Client: The target is UPF0235 protein HCH_06357 from Hahella: MSDPAASRCVSLQDEQTLILQCHLQPGAKKDEIVGTHGDALKIKISAPPIDGRANQQLVRFLAKLCRVKQQDVQILAGESSRQKRIRVQNLTDIPKLLKPYI

The starting antibody Fv is: VH: EVQLVQSGAEVKKPGASVKVSCKASGYDATKLYLHWVRQAPGQGLEWIGGISAKFDLTFYRRKFQGRVTMTADTSTSTVYMELSSLRSEDTAVYYCARLYSTPKGLDYWGQGTLVTVSS VL: DVQVTQSPSSLSASVGDRVTITCRSSESFKFSNDDNYLSWYLHKPGKAPQLLIYEVSKLESGVPDRFSGSGSGTDFTLTISSLQPEDFATYYCQQNYNSVSTFGQGTKVEIK

Predicted complex (target, then binder):
Amino acid sequence: MSDPAASRCVSLQDEQTLILQCHLQPGAKKDEIVGTHGDALKIKISAPPIDGRANQQLVRFLAKLCRVKQQDVQILAGESSRQKRIRVQNLTDIPKLLKPYI
Amino acid sequence: EVQLVQSGAEVKKPGASVKVSCKASGYDATKLYLHWVRQAPGQGLEWIGGISAKFDLTFYRRKFQGRVTMTADTSTSTVYMELSSLRSEDTAVYYCARLYSTPKGLDYWGQGTLVTVSS
Amino acid sequence: DVQVTQSPSSLSASVGDRVTITCRSSESFKFSNDDNYLSWYLHKPGKAPQLLIYEVSKLESGVPDRFSGSGSGTDFTLTISSLQPEDFATYYCQQNYNSVSTFGQGTKVEIK
Repeated sequence: MSDPAASRCVSLQDEQTLILQCHLQPGAKKDEIVGTHGDALKIKISAPPIDGRANQQLVRFLAKLCRVKQQDVQILAGESSRQKRIRVQNLTDIPKLLKPYI
Repeated sequence: EVQLVQSGAEVKKPGASVKVSCKASGYDATKLYLHWVRQAPGQGLEWIGGISAKFDLTFYRRKFQGRVTMTADTSTSTVYMELSSLRSEDTAVYYCARLYSTPKGLDYWGQGTLVTVSS
Repeated sequence: DVQVTQSPSSLSASVGDRVTITCRSSESFKFSNDDNYLSWYLHKPGKAPQLLIYEVSKLESGVPDRFSGSGSGTDFTLTISSLQPEDFATYYCQQNYNSVSTFGQGTKVEIK
């Protein structure tokens, strides 16, 4: 059940593609979705924000969560920012954890 | 070729419900990603909401939340839009349309279904 | 919510005229991405709407090249370079953003 007043930080672009507006918190103990930060999906990542490691771990986390290949997860914007826009392609299903934010 | 064929015109009393159907042909029925748009007399187009049968997701404009329900039957390639607690201002032509993708928008439209709400 | 406003609400023109219709969004579509998309539709009485232009400036298959779209940020334009008899209709812009869709109020193009 979606709440129309809730932030819509995940969108269905077509029959196999999601767009995520994310706020990244690197350096956490584990990778997890922890709700929202403003209009963005807040994601903790267990990698430091050094030499692109947080981005690499974010891609791995989302690929595993969405059951797609890492190449199907692309950072569209915010490569060097905590605010990121991410495309996930080739979906066969949508993870339960993401549905409330659509 | 893609075709969307809607159910026929309806006349309803205030407080009743209406269920309009939209049958898709010419493409894979499991990929029913359809949106509903209406036009009241003398007014512009108004988006109501949409449904993705593949992902079992519905999207409703806030104005219609609580009064509209969209369902899909992939075995018959048919989407339904039900609008309850009808008022005279719900009198409109209701269209179903296929959302190809967000960048492209609504590329195939049904013929429209006139729903008239009067005492 | 994003609001989309068209101008003018109506206009009178003759066959052969150049016609320009504008669409203004209350918020910029220019994020660091391109998922705020603007489309244009033609609508005649008794007929379903017809998609003309998508992604601001791309023509839908089968649409004559006298139709063109342009714009960026919050301001978008549909141009008909030489109006034909079949072009007298109401035109709508549509914005899509994060599973929400908004139509402009429409512009009726009438024969002078």

Consultant: Every structure and outcome here is a computed prediction, with no laboratory measurement behind it.

Client: Numbering each chain sequentially, with H: for heavy, L: for light and no prefix for the target, does H:lysine 54 to tyrosine reduce the binder's hold?

Consultant: Yes, the predicted hold is far weaker. H:Lys54 in CDR-H2 hydrogen-bonds to the backbone of Glu15 and Leu91. A bulky ring probably cannot replace its slender, charged tip, though the candidate cannot be placed reliably enough to tell.

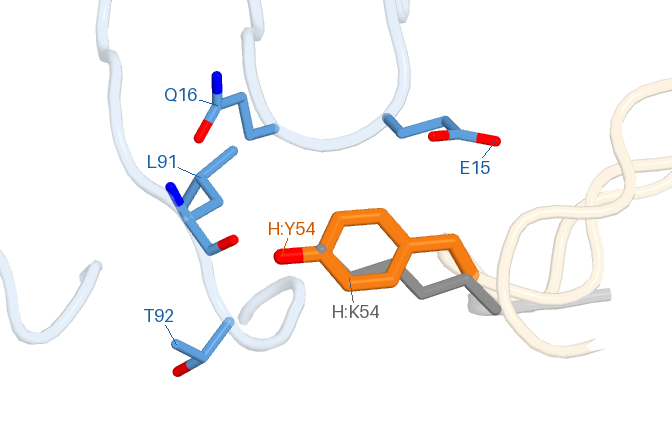
H:lysine 54 to tyrosine, overlaid on the earlier pose near Glu15 and Leu91, with the old side chain gray, the new orange and target residues blue. Here and below, any dashes link polar atoms that lie close in one sampled model; the description keeps to bonds found in a majority of the models.

Client: Does H:phenylalanine 55 to valine, with L:tyrosine 37 to phenylalanine, improve binding?

Consultant: No, a large regression is predicted. H:Phe55 in CDR-H2 rests against Leu12, Glu15, Asp93 and Ile94, while L:Tyr37 in CDR-L1 only grazes Gln13. Valine may be too small, but the new arrangement is uncertain and neither mutation can be blamed alone.

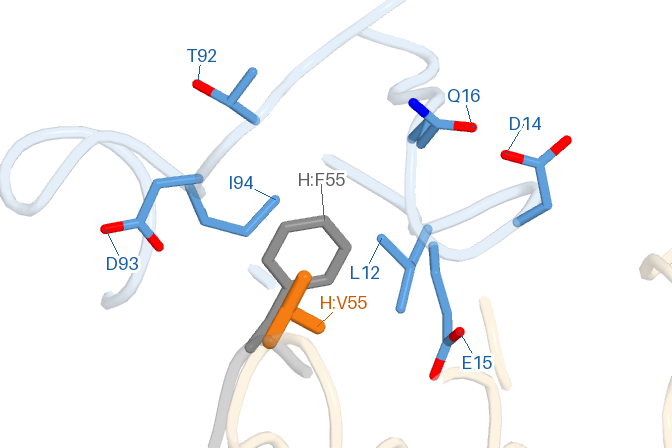
H:phenylalanine 55 to valine, near Leu12, Glu15, Asp93 and Ile94.

Client: How would you classify L:serine 32 to glycine with L:serine 99 to asparagine: enhancing, neutral or detrimental?

Consultant: Enhancing, by prediction, and this becomes the baseline. In CDR-L3, L:Ser99 only brushes the target, whereas L:Asn99 hydrogen-bonds to the backbone of Val10 and Leu12 and meets Ser11 and Ile102. L:Gly32 in CDR-L1 gains a faint contact with Ala77. The longer amide's reach is a plausible cause, but the two mutations arrive together.

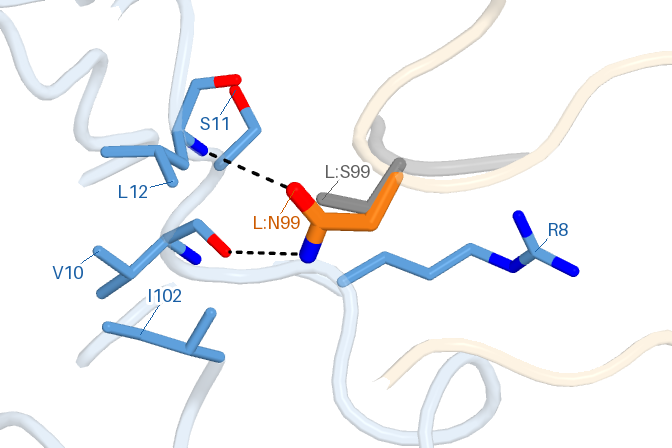
L:serine 99 to asparagine, near Val10, Ser11, Leu12 and Ile102.

Client: Rate H:threonine 102 to valine as positive, negative or null for affinity.

Consultant: Null is the prediction, so threonine stays. This CDR-H3 residue loses a hydrogen bond to Leu12's backbone, but keeps its packing and backbone-to-backbone bond with Gln13. Valine's similar shape apparently suffices.

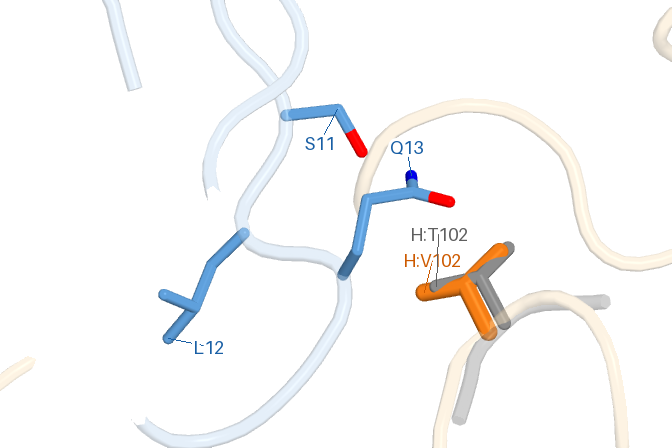
H:threonine 102 to valine, beside Leu12 and Gln13.

Client: Does H:phenylalanine 55 to tryptophan loosen the hold?

Consultant: Yes, the modelled hold is reduced. Tryptophan still meets Leu12, Asp93 and Ile94 and adds hydrogen bonds, but neighbouring H:Lys54 loses both its bonds to the target's backbone. The larger ring may displace the lysine.

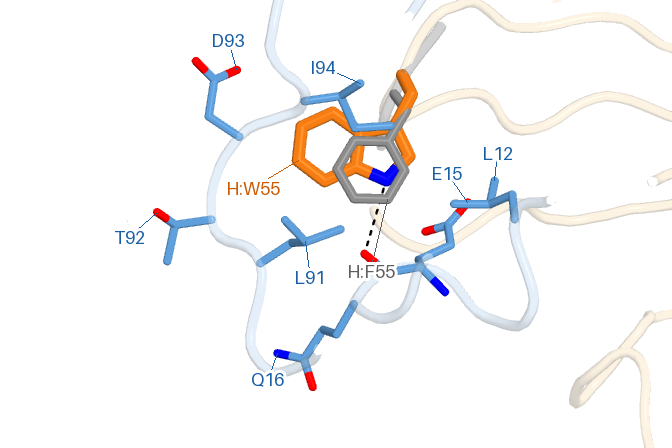
H:phenylalanine 55 to tryptophan, among Leu12, Glu15, Thr92 and Ile94.

Client: Is H:tyrosine 100 to lysine an improvement?

Consultant: No, predicted binding is neither better nor worse, so the baseline stands. Either side chain at this CDR-H3 position only skims Asp14, probably too loosely for a positive charge to help.

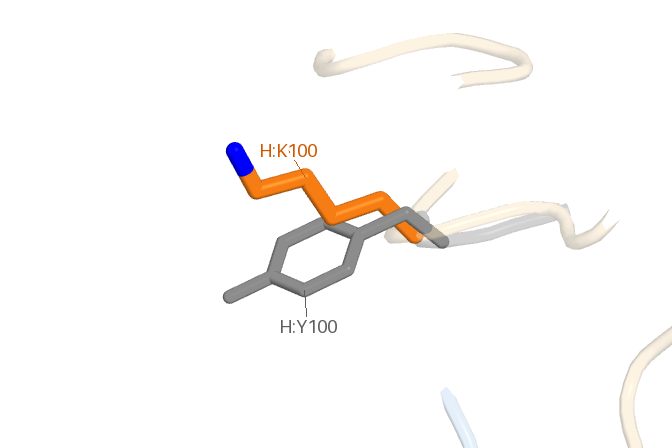
H:tyrosine 100 to lysine, with no target residue close enough to draw.

Client: Classify the effect of L:valine 100 to glutamate on affinity.

Consultant: Neutral, as computed, and valine stays. Neither residue makes a lasting contact from this CDR-L3 position in the baseline or the candidate, so the charge seems to have no partner.

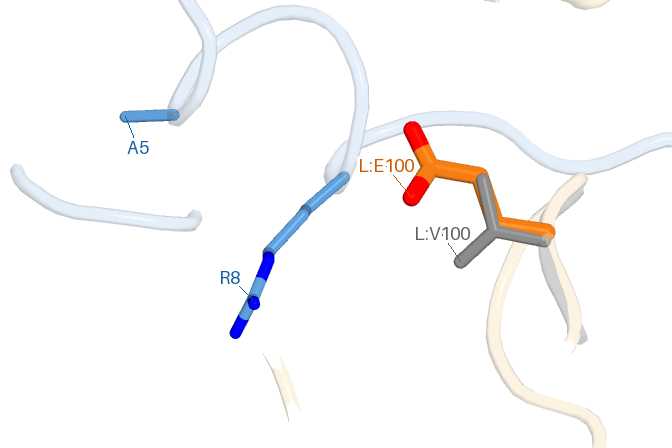
L:valine 100 to glutamate, with Ala5 and Arg8.

Client: Is H:lysine 31 to arginine positive, negative or null?

Consultant: Null is expected, so lysine stays. H:Lys31 in CDR-H1 lies against Glu15, while arginine brushes Glu15 and Gln16. Either the retained charge suffices or this packing matters little.

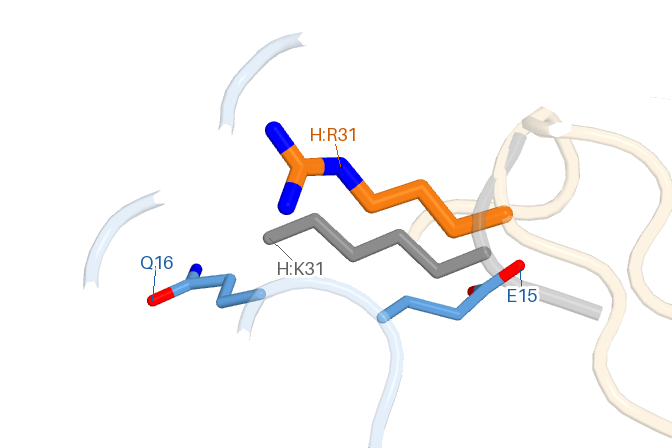
H:lysine 31 to arginine, near Glu15 and Gln16.

Client: Does L:asparagine 98 to serine weaken the hold?

Consultant: No, the predicted hold becomes firmer, making this the baseline. In CDR-L3, asparagine bonds to Arg8's backbone and leans on Arg8 and Ser11. Serine bonds to Ser7's backbone instead. A smaller polar group may fit more easily, though the contacts don't clearly explain the gain.

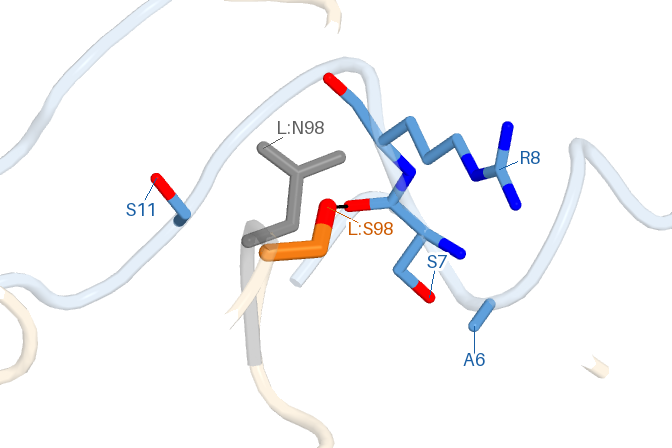
L:asparagine 98 to serine, near Ser7, Arg8 and Ser11.

Client: Does H:proline 103 to threonine improve binding?

Consultant: Yes, an improvement is predicted, and it joins the baseline. Threonine touches Gln13 less than proline does, but the binder shifts. H:Ser101 now meets Gln13, H:Arg62 meets Pro4 and L:Phe31 meets Gln83, while the bonds from L:Tyr37 to Gln13 and L:Ser98 to Ser7 disappear. Removing proline's rigid ring may let CDR-H3 settle differently.

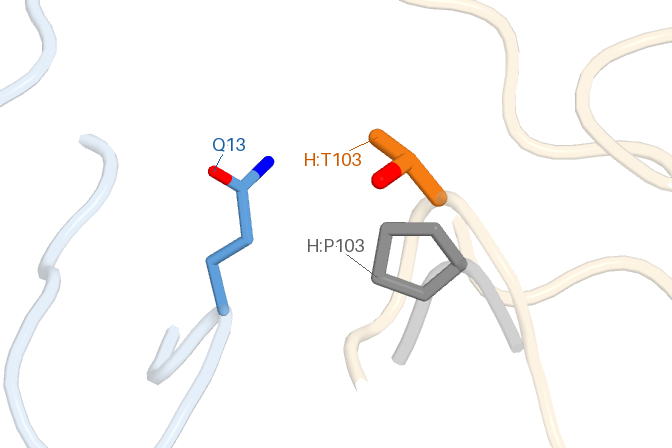
H:proline 103 to threonine, beside Gln13.

Client: Is L:tyrosine 37 to serine enhancing, neutral or detrimental?

Consultant: Detrimental, by prediction. In this baseline L:Tyr37 hydrogen-bonds to Arg85 and lies against it. Serine keeps a hydroxyl but seems too short to reach, and L:Tyr97 also loses contact with Arg85.

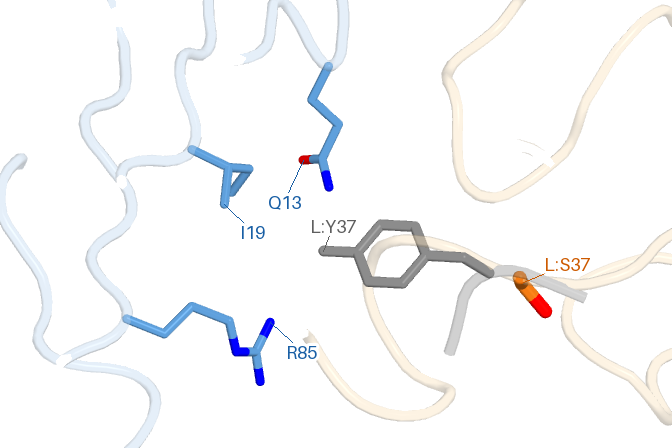
L:tyrosine 37 to serine, with Gln13, Ile19 and Arg85.

Client: How do you rate H:lysine 54 to glutamine for affinity?

Consultant: Strongly negative, as modelled. Glutamine loses the bonds to the Glu15 and Leu91 backbone and only grazes Glu15 and Thr92. Since tyrosine also fares badly, the site probably wants lysine's positive tip among its backbone oxygens.

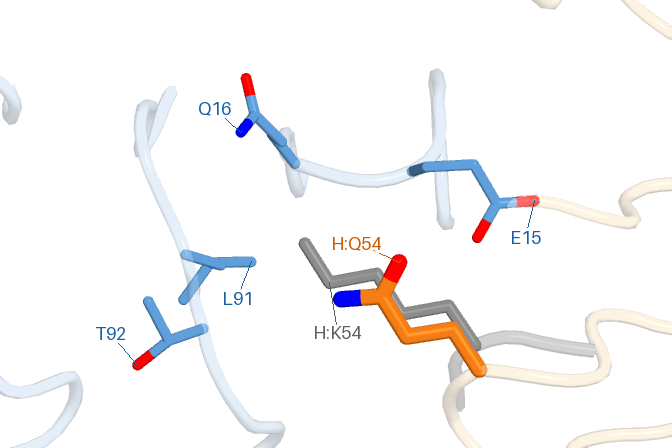
H:lysine 54 to glutamine, near Glu15, Leu91 and Thr92.

Client: Does H:tyrosine 33 to tryptophan reduce the hold?

Consultant: Yes, the predicted hold drops sharply. H:Tyr33 in CDR-H1 contacts Leu12 and Asp14 and hydrogen-bonds to Leu12's backbone. Tryptophan spreads from Leu12 through Glu15 but loses that bond. Broader contact apparently cannot replace a well-placed hydroxyl.

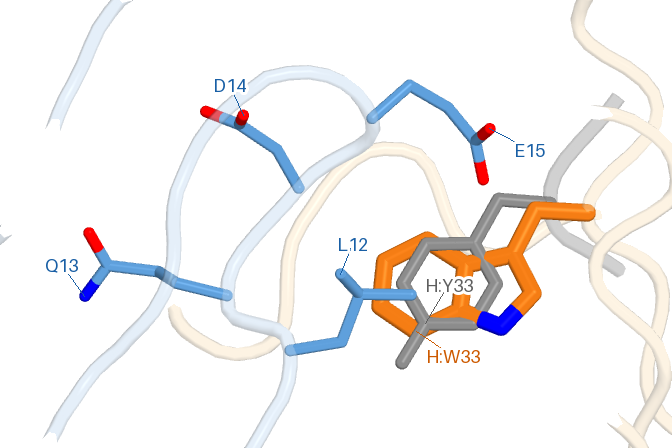
H:tyrosine 33 to tryptophan, alongside Leu12 through Glu15.

Client: Is the candidate with L:glycine 32 to leucine an improvement?

Consultant: No, computed binding is about the same, so glycine stays. Where glycine skims Ala77, leucine rests on Ala77, Gln83 and Lys84, and L:Asp34 gains a salt bridge to Arg85. Lost contacts from H:Arg62 and L:Tyr97 may offset these gains.

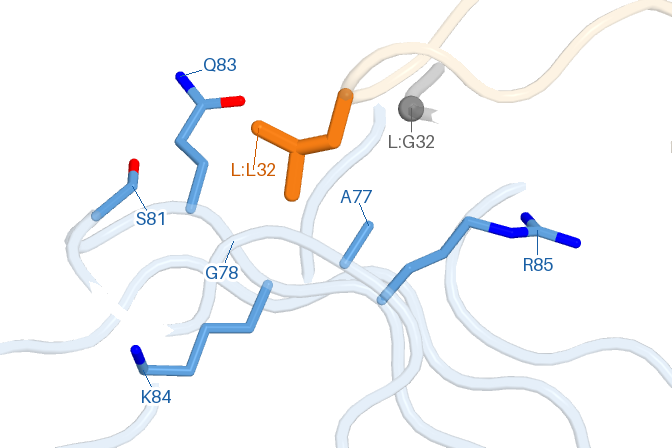
L:glycine 32 to leucine, with the old binder overlaid on the new pose near Ala77, Gln83 and Lys84.

Client: Classify L:glycine 32 to serine together with L:serine 98 to asparagine.

Consultant: Detrimental to predicted affinity. Both positions touch the target only lightly before and after, but L:Phe31 loses its packing against Lys84, and L:Tyr37 against Arg85. This agrees with the earlier preference for L:Ser98, though the share due to L:Ser32 is unresolved.

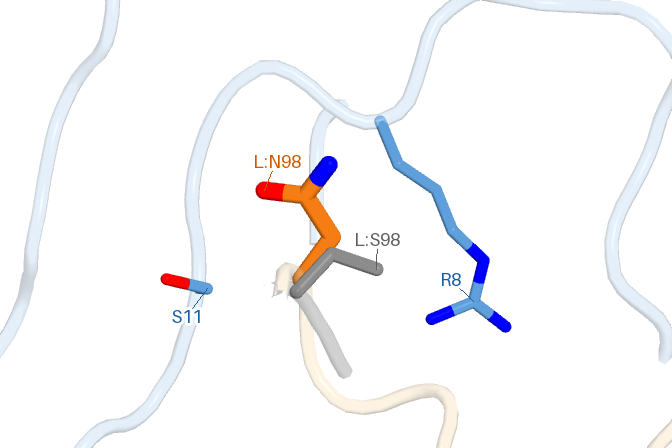
L:serine 98 to asparagine, near Arg8 and Ser11.

Client: Which candidate is best overall?

Consultant: The one combining L:serine 32 to glycine, L:serine 99 to asparagine, L:asparagine 98 to serine and H:proline 103 to threonine. It is predicted to bind far better than the start, with a confidently modelled interface.

Its sequence is: VH: EVQLVQSGAEVKKPGASVKVSCKASGYDATKLYLHWVRQAPGQGLEWIGGISAKFDLTFYRRKFQGRVTMTADTSTSTVYMELSSLRSEDTAVYYCARLYSTTKGLDYWGQGTLVTVSS VL: DVQVTQSPSSLSASVGDRVTITCRSSESFKFGNDDNYLSWYLHKPGKAPQLLIYEVSKLESGVPDRFSGSGSGTDFTLTISSLQPEDFATYYCQQNYSNVSTFGQGTKVEIK

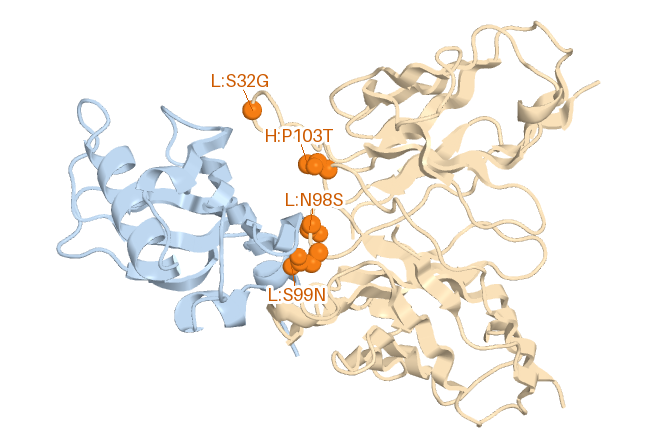
The whole final complex, with the target pale blue, the binder pale orange and side chains that differ from the start as orange spheres.

Client: What does this target want from a binder?

Consultant: The predictions favor hydrogen bonds to its backbone: H:Lys54's charged tip at Glu15 and Leu91, H:Tyr33's hydroxyl at Leu12, and probably L:Asn99's amide at Ser7, Val10 and Leu12. They also favor a phenylalanine-sized ring at H:55 against Leu12 and Ile94, tyrosine at L:37 reaching Arg85, a small serine at L:98, and threonine over proline at H:103.

They disfavor tryptophan at H:33 or H:55, glutamine or tyrosine at H:54, and shortening L:37 to serine. The single mutations at H:31, H:100, H:102, L:32 and L:100 make little difference. Extra bulk is not expected to help when it costs an existing bond to the target's backbone.